# Reading one face of a bacterial dehydratase, one substitution at a time

The patch of target covered by this binder is a small mixed surface: a few exposed strand residues, greasy in the middle, edged by loops that carry an aromatic ring and a positive charge, with one end of a helix nearby. The target is a putative pterin-4-alpha-carbinolamine dehydratase from bacteria. The binder is a 94-residue minibinder made of three helices. Both the structures and the binding outcomes described here are computed estimates, not measurements, and would need experiments to confirm them.

Target sequence: MALTDQHCAPCESGTPPLDEAAIGPFLSELNADEGATANPWTPVSGNRAIKKGYLFRDFVQAVEFVNRIRDLAEAEGHHPDLEVGYGKVVVRLATHSIGGLSENDFILAARIDALPRD

Starting binder sequence: SDVRRQRLLRELEELAERLKALFDAVTEMDENGEWFALLFELAELVTDIYKIQGVLRSGQANEGAEEKAEAELKELREKAVDVAERIAEKIASQ

A model of the two together, with the target as the first chain:
Amino acid sequence: MALTDQHCAPCESGTPPLDEAAIGPFLSELNADEGATANPWTPVSGNRAIKKGYLFRDFVQAVEFVNRIRDLAEAEGHHPDLEVGYGKVVVRLATHSIGGLSENDFILAARIDALPRD
Amino acid sequence: SDVRRQRLLRELEELAERLKALFDAVTEMDENGEWFALLFELAELVTDIYKIQGVLRSGQANEGAEEKAEAELKELREKAVDVAERIAEKIASQ
């Protein structure tokens, strides 16, 4: 079942974060698209988060993308950290309640990549 | 000082405007995404400039913040030159 077909579920505190062996296949699935070759999701913070930057022609288009992320995050009950600047959006995903990555982070990352960006 | 702060804000804005113009020009050339890394560097520099301006405009700006902003502006100018040179080299190689 592809990540884009899945939905986020509540993640109980005390659940161990995904380890490196589990993260690898999720990252490979996220970054399988040829367009992601120059712009992949990358692990950061010692594998406790994943991050991706997006480029847009101007600030308006960047904000429109953020508004689409907002609607998705609210529907899924899982929320990224976002940085919006001139011509860019940076998305950072982690599951704060467990101090690292969960399947929800990869599910939301895949669904964000599927959003319109023009 | 108010004079120093206003000068720093003006010079930061001038640099941001030049970087945005370069970003826009390169974006018009970028048909296949080959410019992504350089465009992202430009966008990050503009973000860094605006963060410094935000600090200088806040009610918490002081002499220390102005000294730091002066050093950061020098560094940002150097990075801007470096990125611009790499863009020019990539254009010339095409």

In the starting model, the binder met this surface with helices 1 and 2. On helix 2, F36, L39 and F40 all packed against the target's L55, with F40 also reaching G53, K88 and V90. Further along, A43, E44 and T47 lay beside the target's K88, and E44 formed a salt bridge with it. On helix 1, K20, F23 and D24 met the target's Y86, while T27 and E28 met its R57. Each mutant below changed one residue of the running best, which at first was this starting design.

## Helix 2 beside K88

The first mutant carried A43Q, in the middle of helix 2. Should the binder carry A43Q, its affinity for the target was predicted to rise, so the substitution was kept. A43 had only a small methyl group resting on the target's K88. Q43 packed on L55, Y86, G87 and K88, and its side chain hydrogen-bonded to the backbone of F56. Nearby, the binder's V46 and Y50 picked up contacts with Y86, while F23 and D24 lost theirs. A longer, polar side chain probably suits this spot because it can cover the surface and also satisfy exposed backbone.

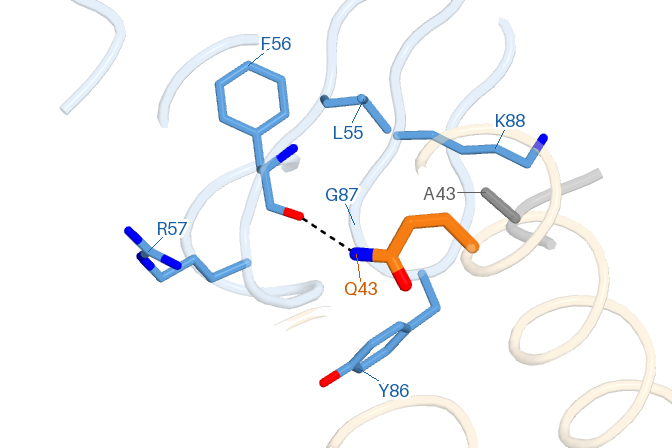
A43Q in close-up, with the old side chain in gray, the new one in orange and target residues L55, F56, R57, Y86, G87 and K88 in blue. Throughout, dashed lines are the polar contacts of just the one model drawn; the description keeps to bonds found in a majority of the models.

Next came E44T, one residue along. In the presence of E44T, predicted binding to the target appeared unaffected, and the running best kept its glutamate. E44 had been lying against the target's K88 in this model, and T44 did the same with a shorter, uncharged side chain. Since that contact survived, the negative charge was perhaps contributing little here.

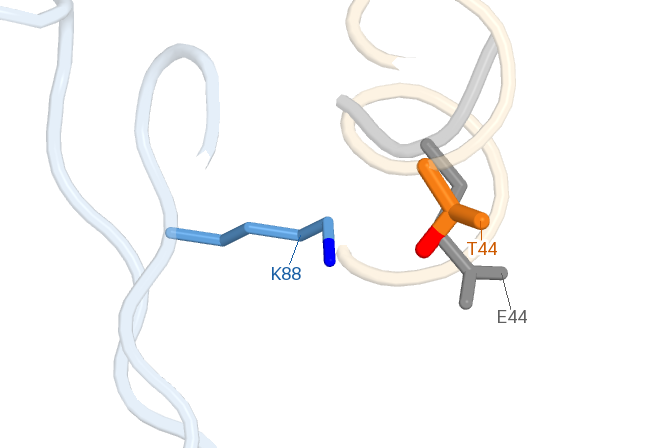
E44T beside the target's K88.

## Helix 1 beside Y86

K20L moved the test to helix 1. Once the K20L variant was considered, binding was expected to decrease relative to the running best, and the substitution was dropped. Both K20 and L20 packed on the target's Y86, and the binder's D24 even gained a salt bridge with R57. The listed contacts therefore don't explain the loss. One difference is that leucine lacks lysine's positive charge.

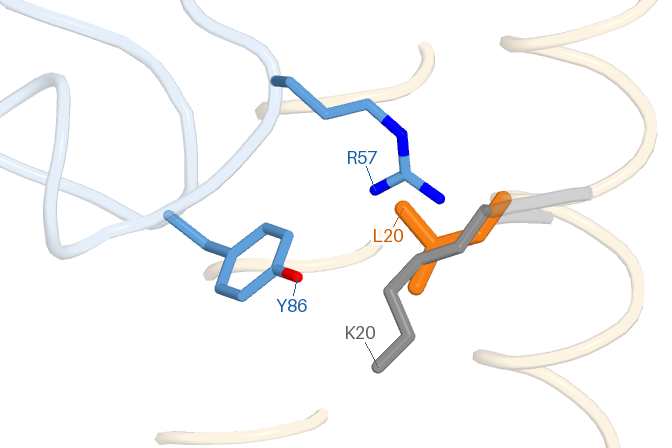
K20L on helix 1, with the target's R57 and Y86.

## Helix 2 over the strands

F36I changed a residue near the start of helix 2. Should the binder carry F36I, its affinity for the target was predicted to fall sharply, so F36 stayed. Its ring had packed on the target's N39, G53 and L55. With I36, the model could no longer place the binder with any confidence. Isoleucine is also hydrophobic, so greasiness alone was apparently not enough; the likely shortfall is the breadth of an aromatic ring.

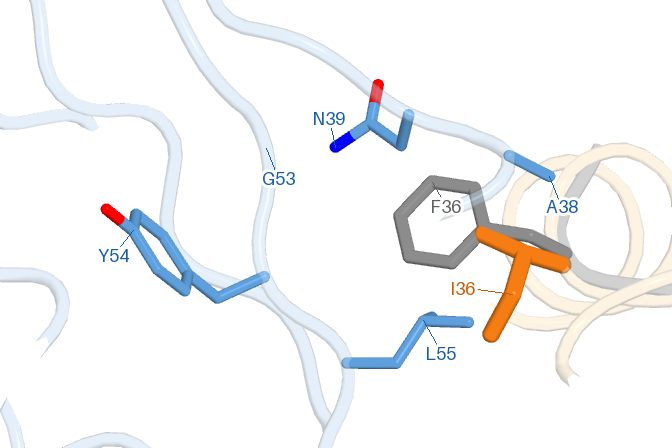
F36I laid onto the earlier design's pose, with the target's A38, N39, G53, Y54 and L55.

The following mutant, F40W, enlarged an aromatic residue one turn further along. In the presence of F40W, predicted binding to the target appeared enhanced, and W40 joined Q43 in the running best. F40 had packed on L55, K88 and V90; W40 held all three and added G53. Around it, F23 touched F56, D24 bridged to R57 and E44 bridged to K88, although Q43 lost its contact with G87 and T47 lost a hydrogen bond to the backbone of Y86. The larger ring system probably covers more of this strand surface.

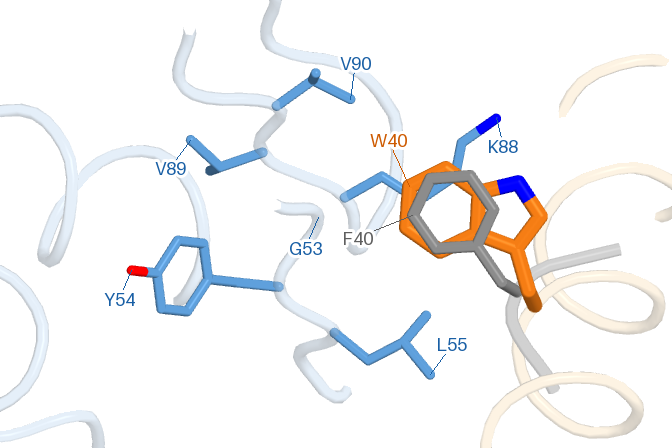
F40W over the target's G53, Y54, L55, K88, V89 and V90.

## Helix 1 again, then the strands

K20Y returned to the lysine on helix 1. Once the K20Y variant was considered, binding was expected to decrease greatly relative to the running best, and K20 was retained. By this stage K20 made only slight contact with the target's Y86, so little direct packing was at stake. Even so, the model found no dependable placement for the tyrosine version. Like leucine, tyrosine gives up the positive charge, which may be part of the problem, but the contacts can't confirm it.

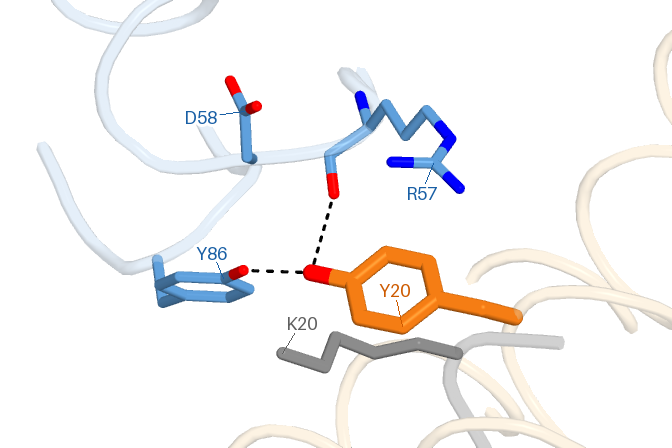
K20Y near the target's R57, D58 and Y86.

W40L then tested the new tryptophan. Should the binder carry W40L, its affinity for the target was predicted to fall steeply, and W40 stayed. The tryptophan had been spread across G53, L55, K88 and V90, whereas the leucine version gave no trustworthy bound arrangement. Leucine keeps the hydrophobic character but has far less surface and no ring, which is the probable reason.

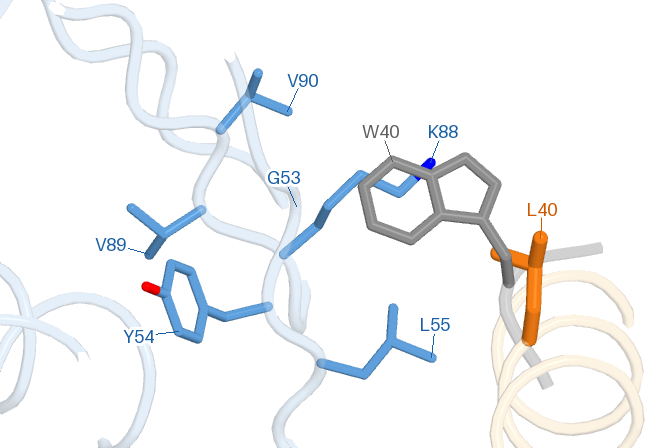
W40L at the strand surface, with the target's G53, Y54, L55, K88, V89 and V90.

## Helix 1 at R57, and helix 3

D24E lengthened an acidic side chain on helix 1. In the presence of D24E, predicted binding to the target appeared unaffected, so the running best did not change. D24 had been making a salt bridge with the target's R57. E24 kept that bridge and also packed along the arginine. Both residues carry a negative charge, which is probably what matters most opposite R57.

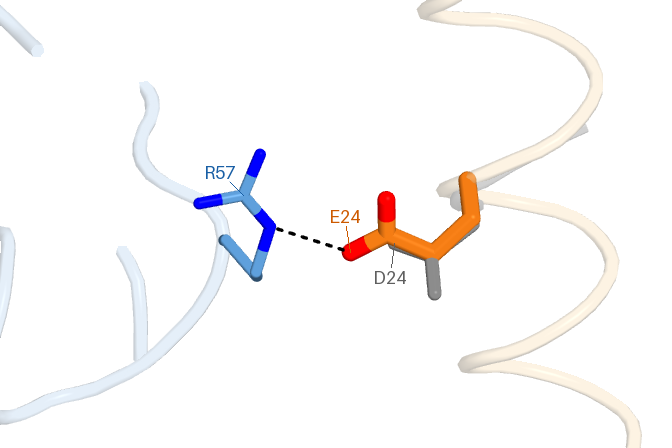
D24E facing the target's R57.

A71E placed a charge on helix 3. Once the A71E variant was considered, binding was expected to stay level with the running best, and A71 was left in place. Neither the alanine nor the glutamate had a lasting contact with the target. A position this far from the interface would be expected to have little direct say in binding.

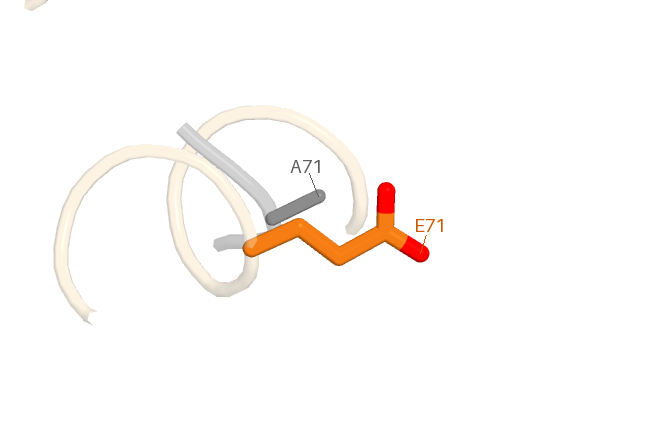
A71E on helix 3, where no target residue lies close enough to be drawn.

## The middle of helix 2

W40D put a small acidic residue where the tryptophan sat. Should the binder carry W40D, its affinity for the target was predicted to fall heavily, and W40 was kept. The tryptophan's packing on G53, L55, K88 and V90 had no replacement, because the model lost any clear view of how the two proteins would dock. A charged side chain is a poor match for a mostly hydrophobic patch, even with K88 at its edge.

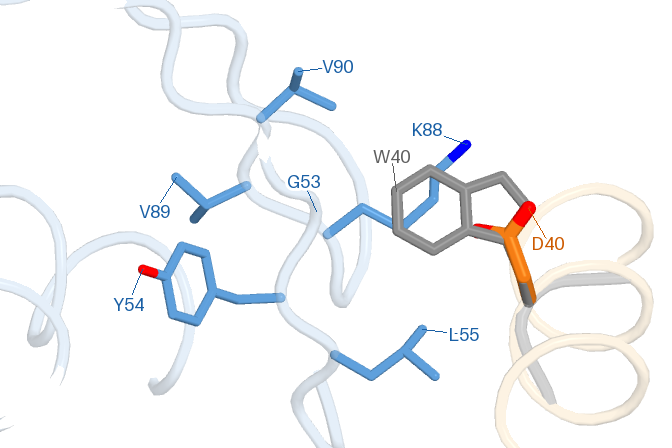
W40D laid onto the earlier design's pose, with the target's G53, Y54, L55, K88, V89 and V90.

Q43L swapped the glutamine for a hydrophobic residue of similar size. In the presence of Q43L, predicted binding to the target appeared severely diminished, so Q43 remained. L43 still packed on L55 and Y86 and gained G87, but it lost K88 and the hydrogen bond to the backbone of F56. The binder's W40 also lost its contact with V90. Since leucine fills a similar space, the missing polar group is the likeliest cause.

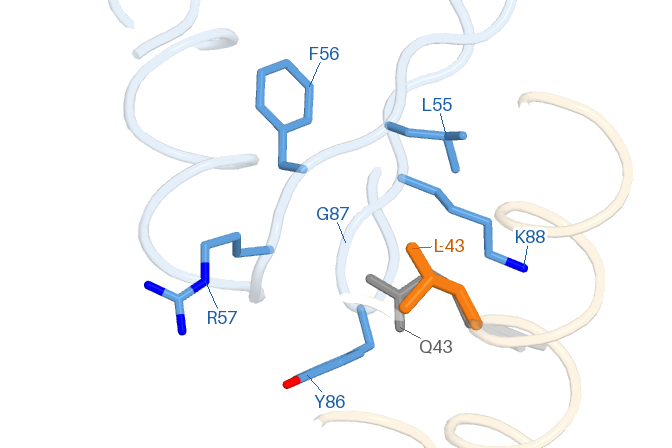
Q43L among the target's L55, F56, R57, Y86, G87 and K88.

Q43P tried proline at the same place. Once the Q43P variant was considered, binding was expected to decrease greatly relative to the running best, and Q43 was kept again. No reliable bound pose emerged to compare with the glutamine's. Proline's side chain cannot make the hydrogen bond, and proline tends to disrupt the middle of a helix, so either effect could be involved.

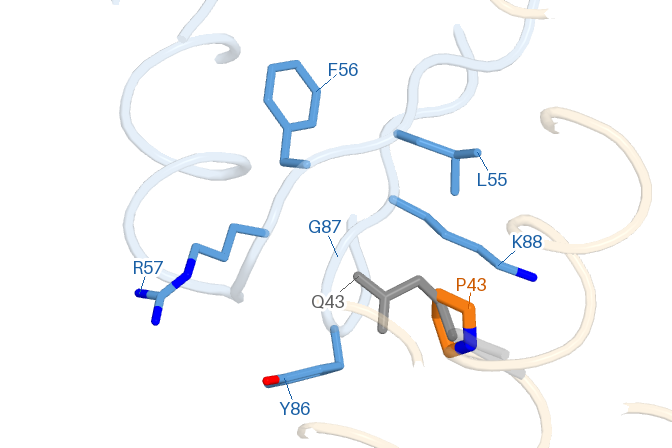
Q43P with the target's L55, F56, R57, Y86, G87 and K88.

## The two ends of the helix 2 contact

F36R put a long, positively charged side chain near the start of helix 2. Should the binder carry F36R, its affinity for the target was predicted to fall sharply, and the phenylalanine stayed. F36 had again been packed on N39, G53 and L55, and the arginine version left the binder without a believable position on the target. Like isoleucine, arginine lacks an aromatic ring, and it also brings a charge to a greasy contact.

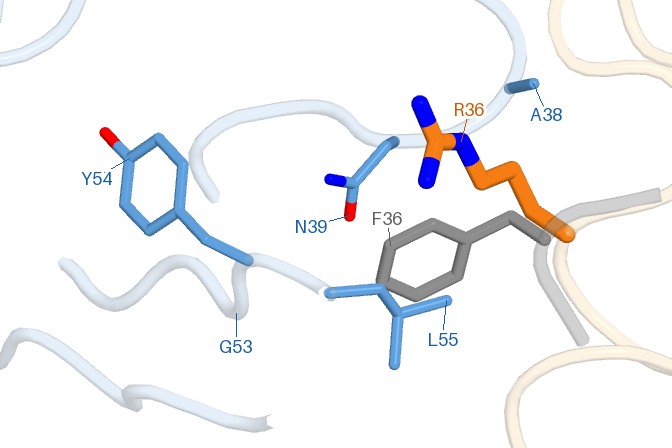
F36R with the target's A38, N39, G53, Y54 and L55.

T47G stripped a side chain from the far end of the contact. In the presence of T47G, predicted binding to the target appeared enhanced, and G47 entered the running best. The contacts offer little explanation: T47 had only grazed Y86 and K88, and G47 only grazed Y86. Glycine usually makes a helix less stable, so the gain is not an obvious one. Relief of slight crowding is possible, but unproven.

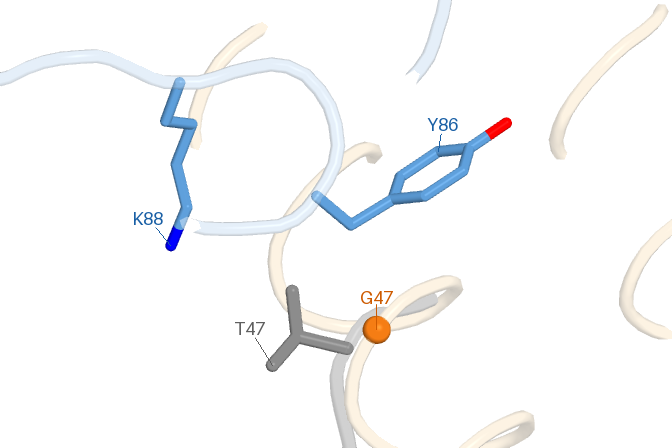
T47G near the target's Y86 and K88.

## The loop before helix 2, and K88

G33V altered the loop between helices 1 and 2. Once the G33V variant was considered, binding was expected to decrease relative to the running best, and G33 was retained. The glycine had hardly met the target's A38, while V33 packed on both G35 and A38 of the target. More contact did not bring better predicted binding. The bulkier valine may strain a loop that relies on glycine's freedom.

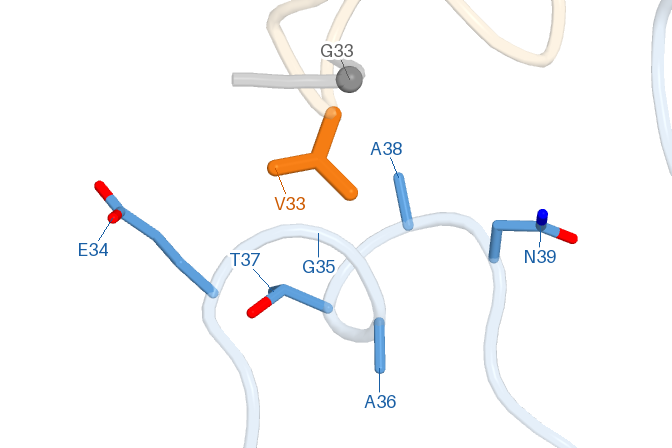
G33V beside the target's E34, G35, A36, T37, A38 and N39.

E44D shortened the acid facing K88. Should the binder carry E44D, its affinity for the target was predicted to hold steady, so E44 stayed. E44 had both packed on K88 and formed a salt bridge with it; D44 kept the bridge but not the packing. That packing was apparently worth little by itself.

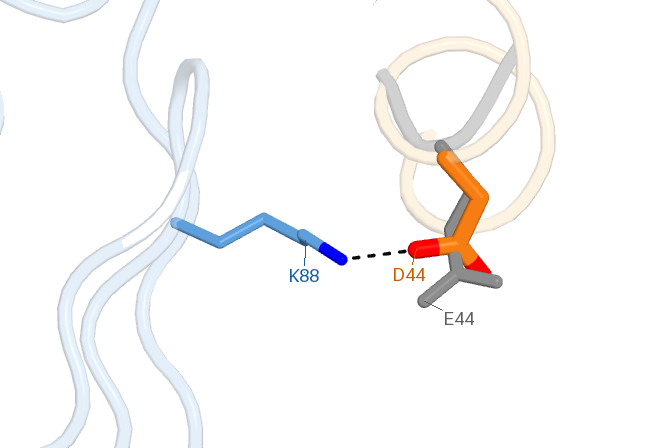
E44D opposite the target's K88.

## The assembled interface

The overall best design was the starting binder with A43Q, F40W and T47G, and its affinity was predicted to be far higher than the start's. Its modelled interface was confident. F36, L39 and W40 covered the strand surface around L55, Q43 hydrogen-bonded to the backbone of F56 and R57, D24 and E44 bridged to R57 and K88, and V46 and Y50 packed on Y86.

Final binder sequence: SDVRRQRLLRELEELAERLKALFDAVTEMDENGEWFALLWELQELVGDIYKIQGVLRSGQANEGAEEKAEAELKELREKAVDVAERIAEKIASQ

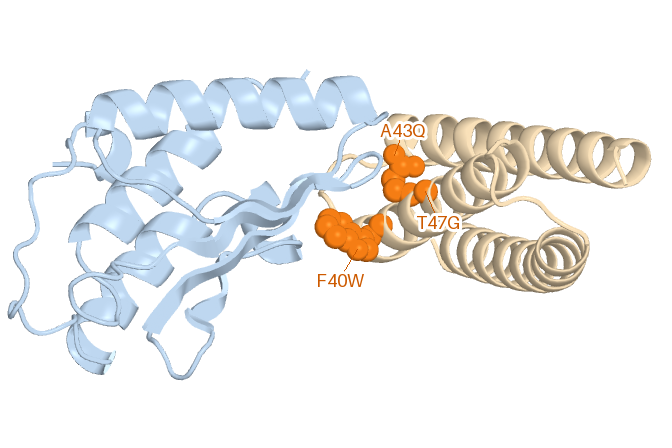
The whole final complex, with the target in pale blue, the binder in pale orange and the side chains that differ from the start as orange spheres.

## What this surface wants from a binder

The predictions favor a binder that lays helix 2 across the target's strands and leads with aromatic rings. Position 36 favors phenylalanine over N39, G53 and L55; isoleucine and arginine were both predicted to be much worse. Position 40 favors tryptophan over phenylalanine across G53, L55, K88 and V90, while leucine and aspartate should be avoided.

Position 43 calls for a side chain that can both pack and hydrogen-bond to the F56 backbone. Glutamine was favored over alanine, leucine and proline, so filling the space with grease is not enough.

At the charged edges, the predictions are more forgiving. An acid at position 24 suits R57, and aspartate or glutamate served equally well, though no uncharged residue was tried. At position 44, glutamate, aspartate and threonine came out about level beside K88, although threonine was tested before W40 was in place.

The remaining advice is more tentative. Keep lysine at position 20, since leucine and tyrosine were both predicted to weaken binding, for reasons the contacts don't settle. Keep glycine in the loop at position 33, where valine added contacts but lost ground. Glycine at position 47 was favored over threonine, without a clear structural reason. Position 71, away from the interface, is a poor place to look for gains by direct contact.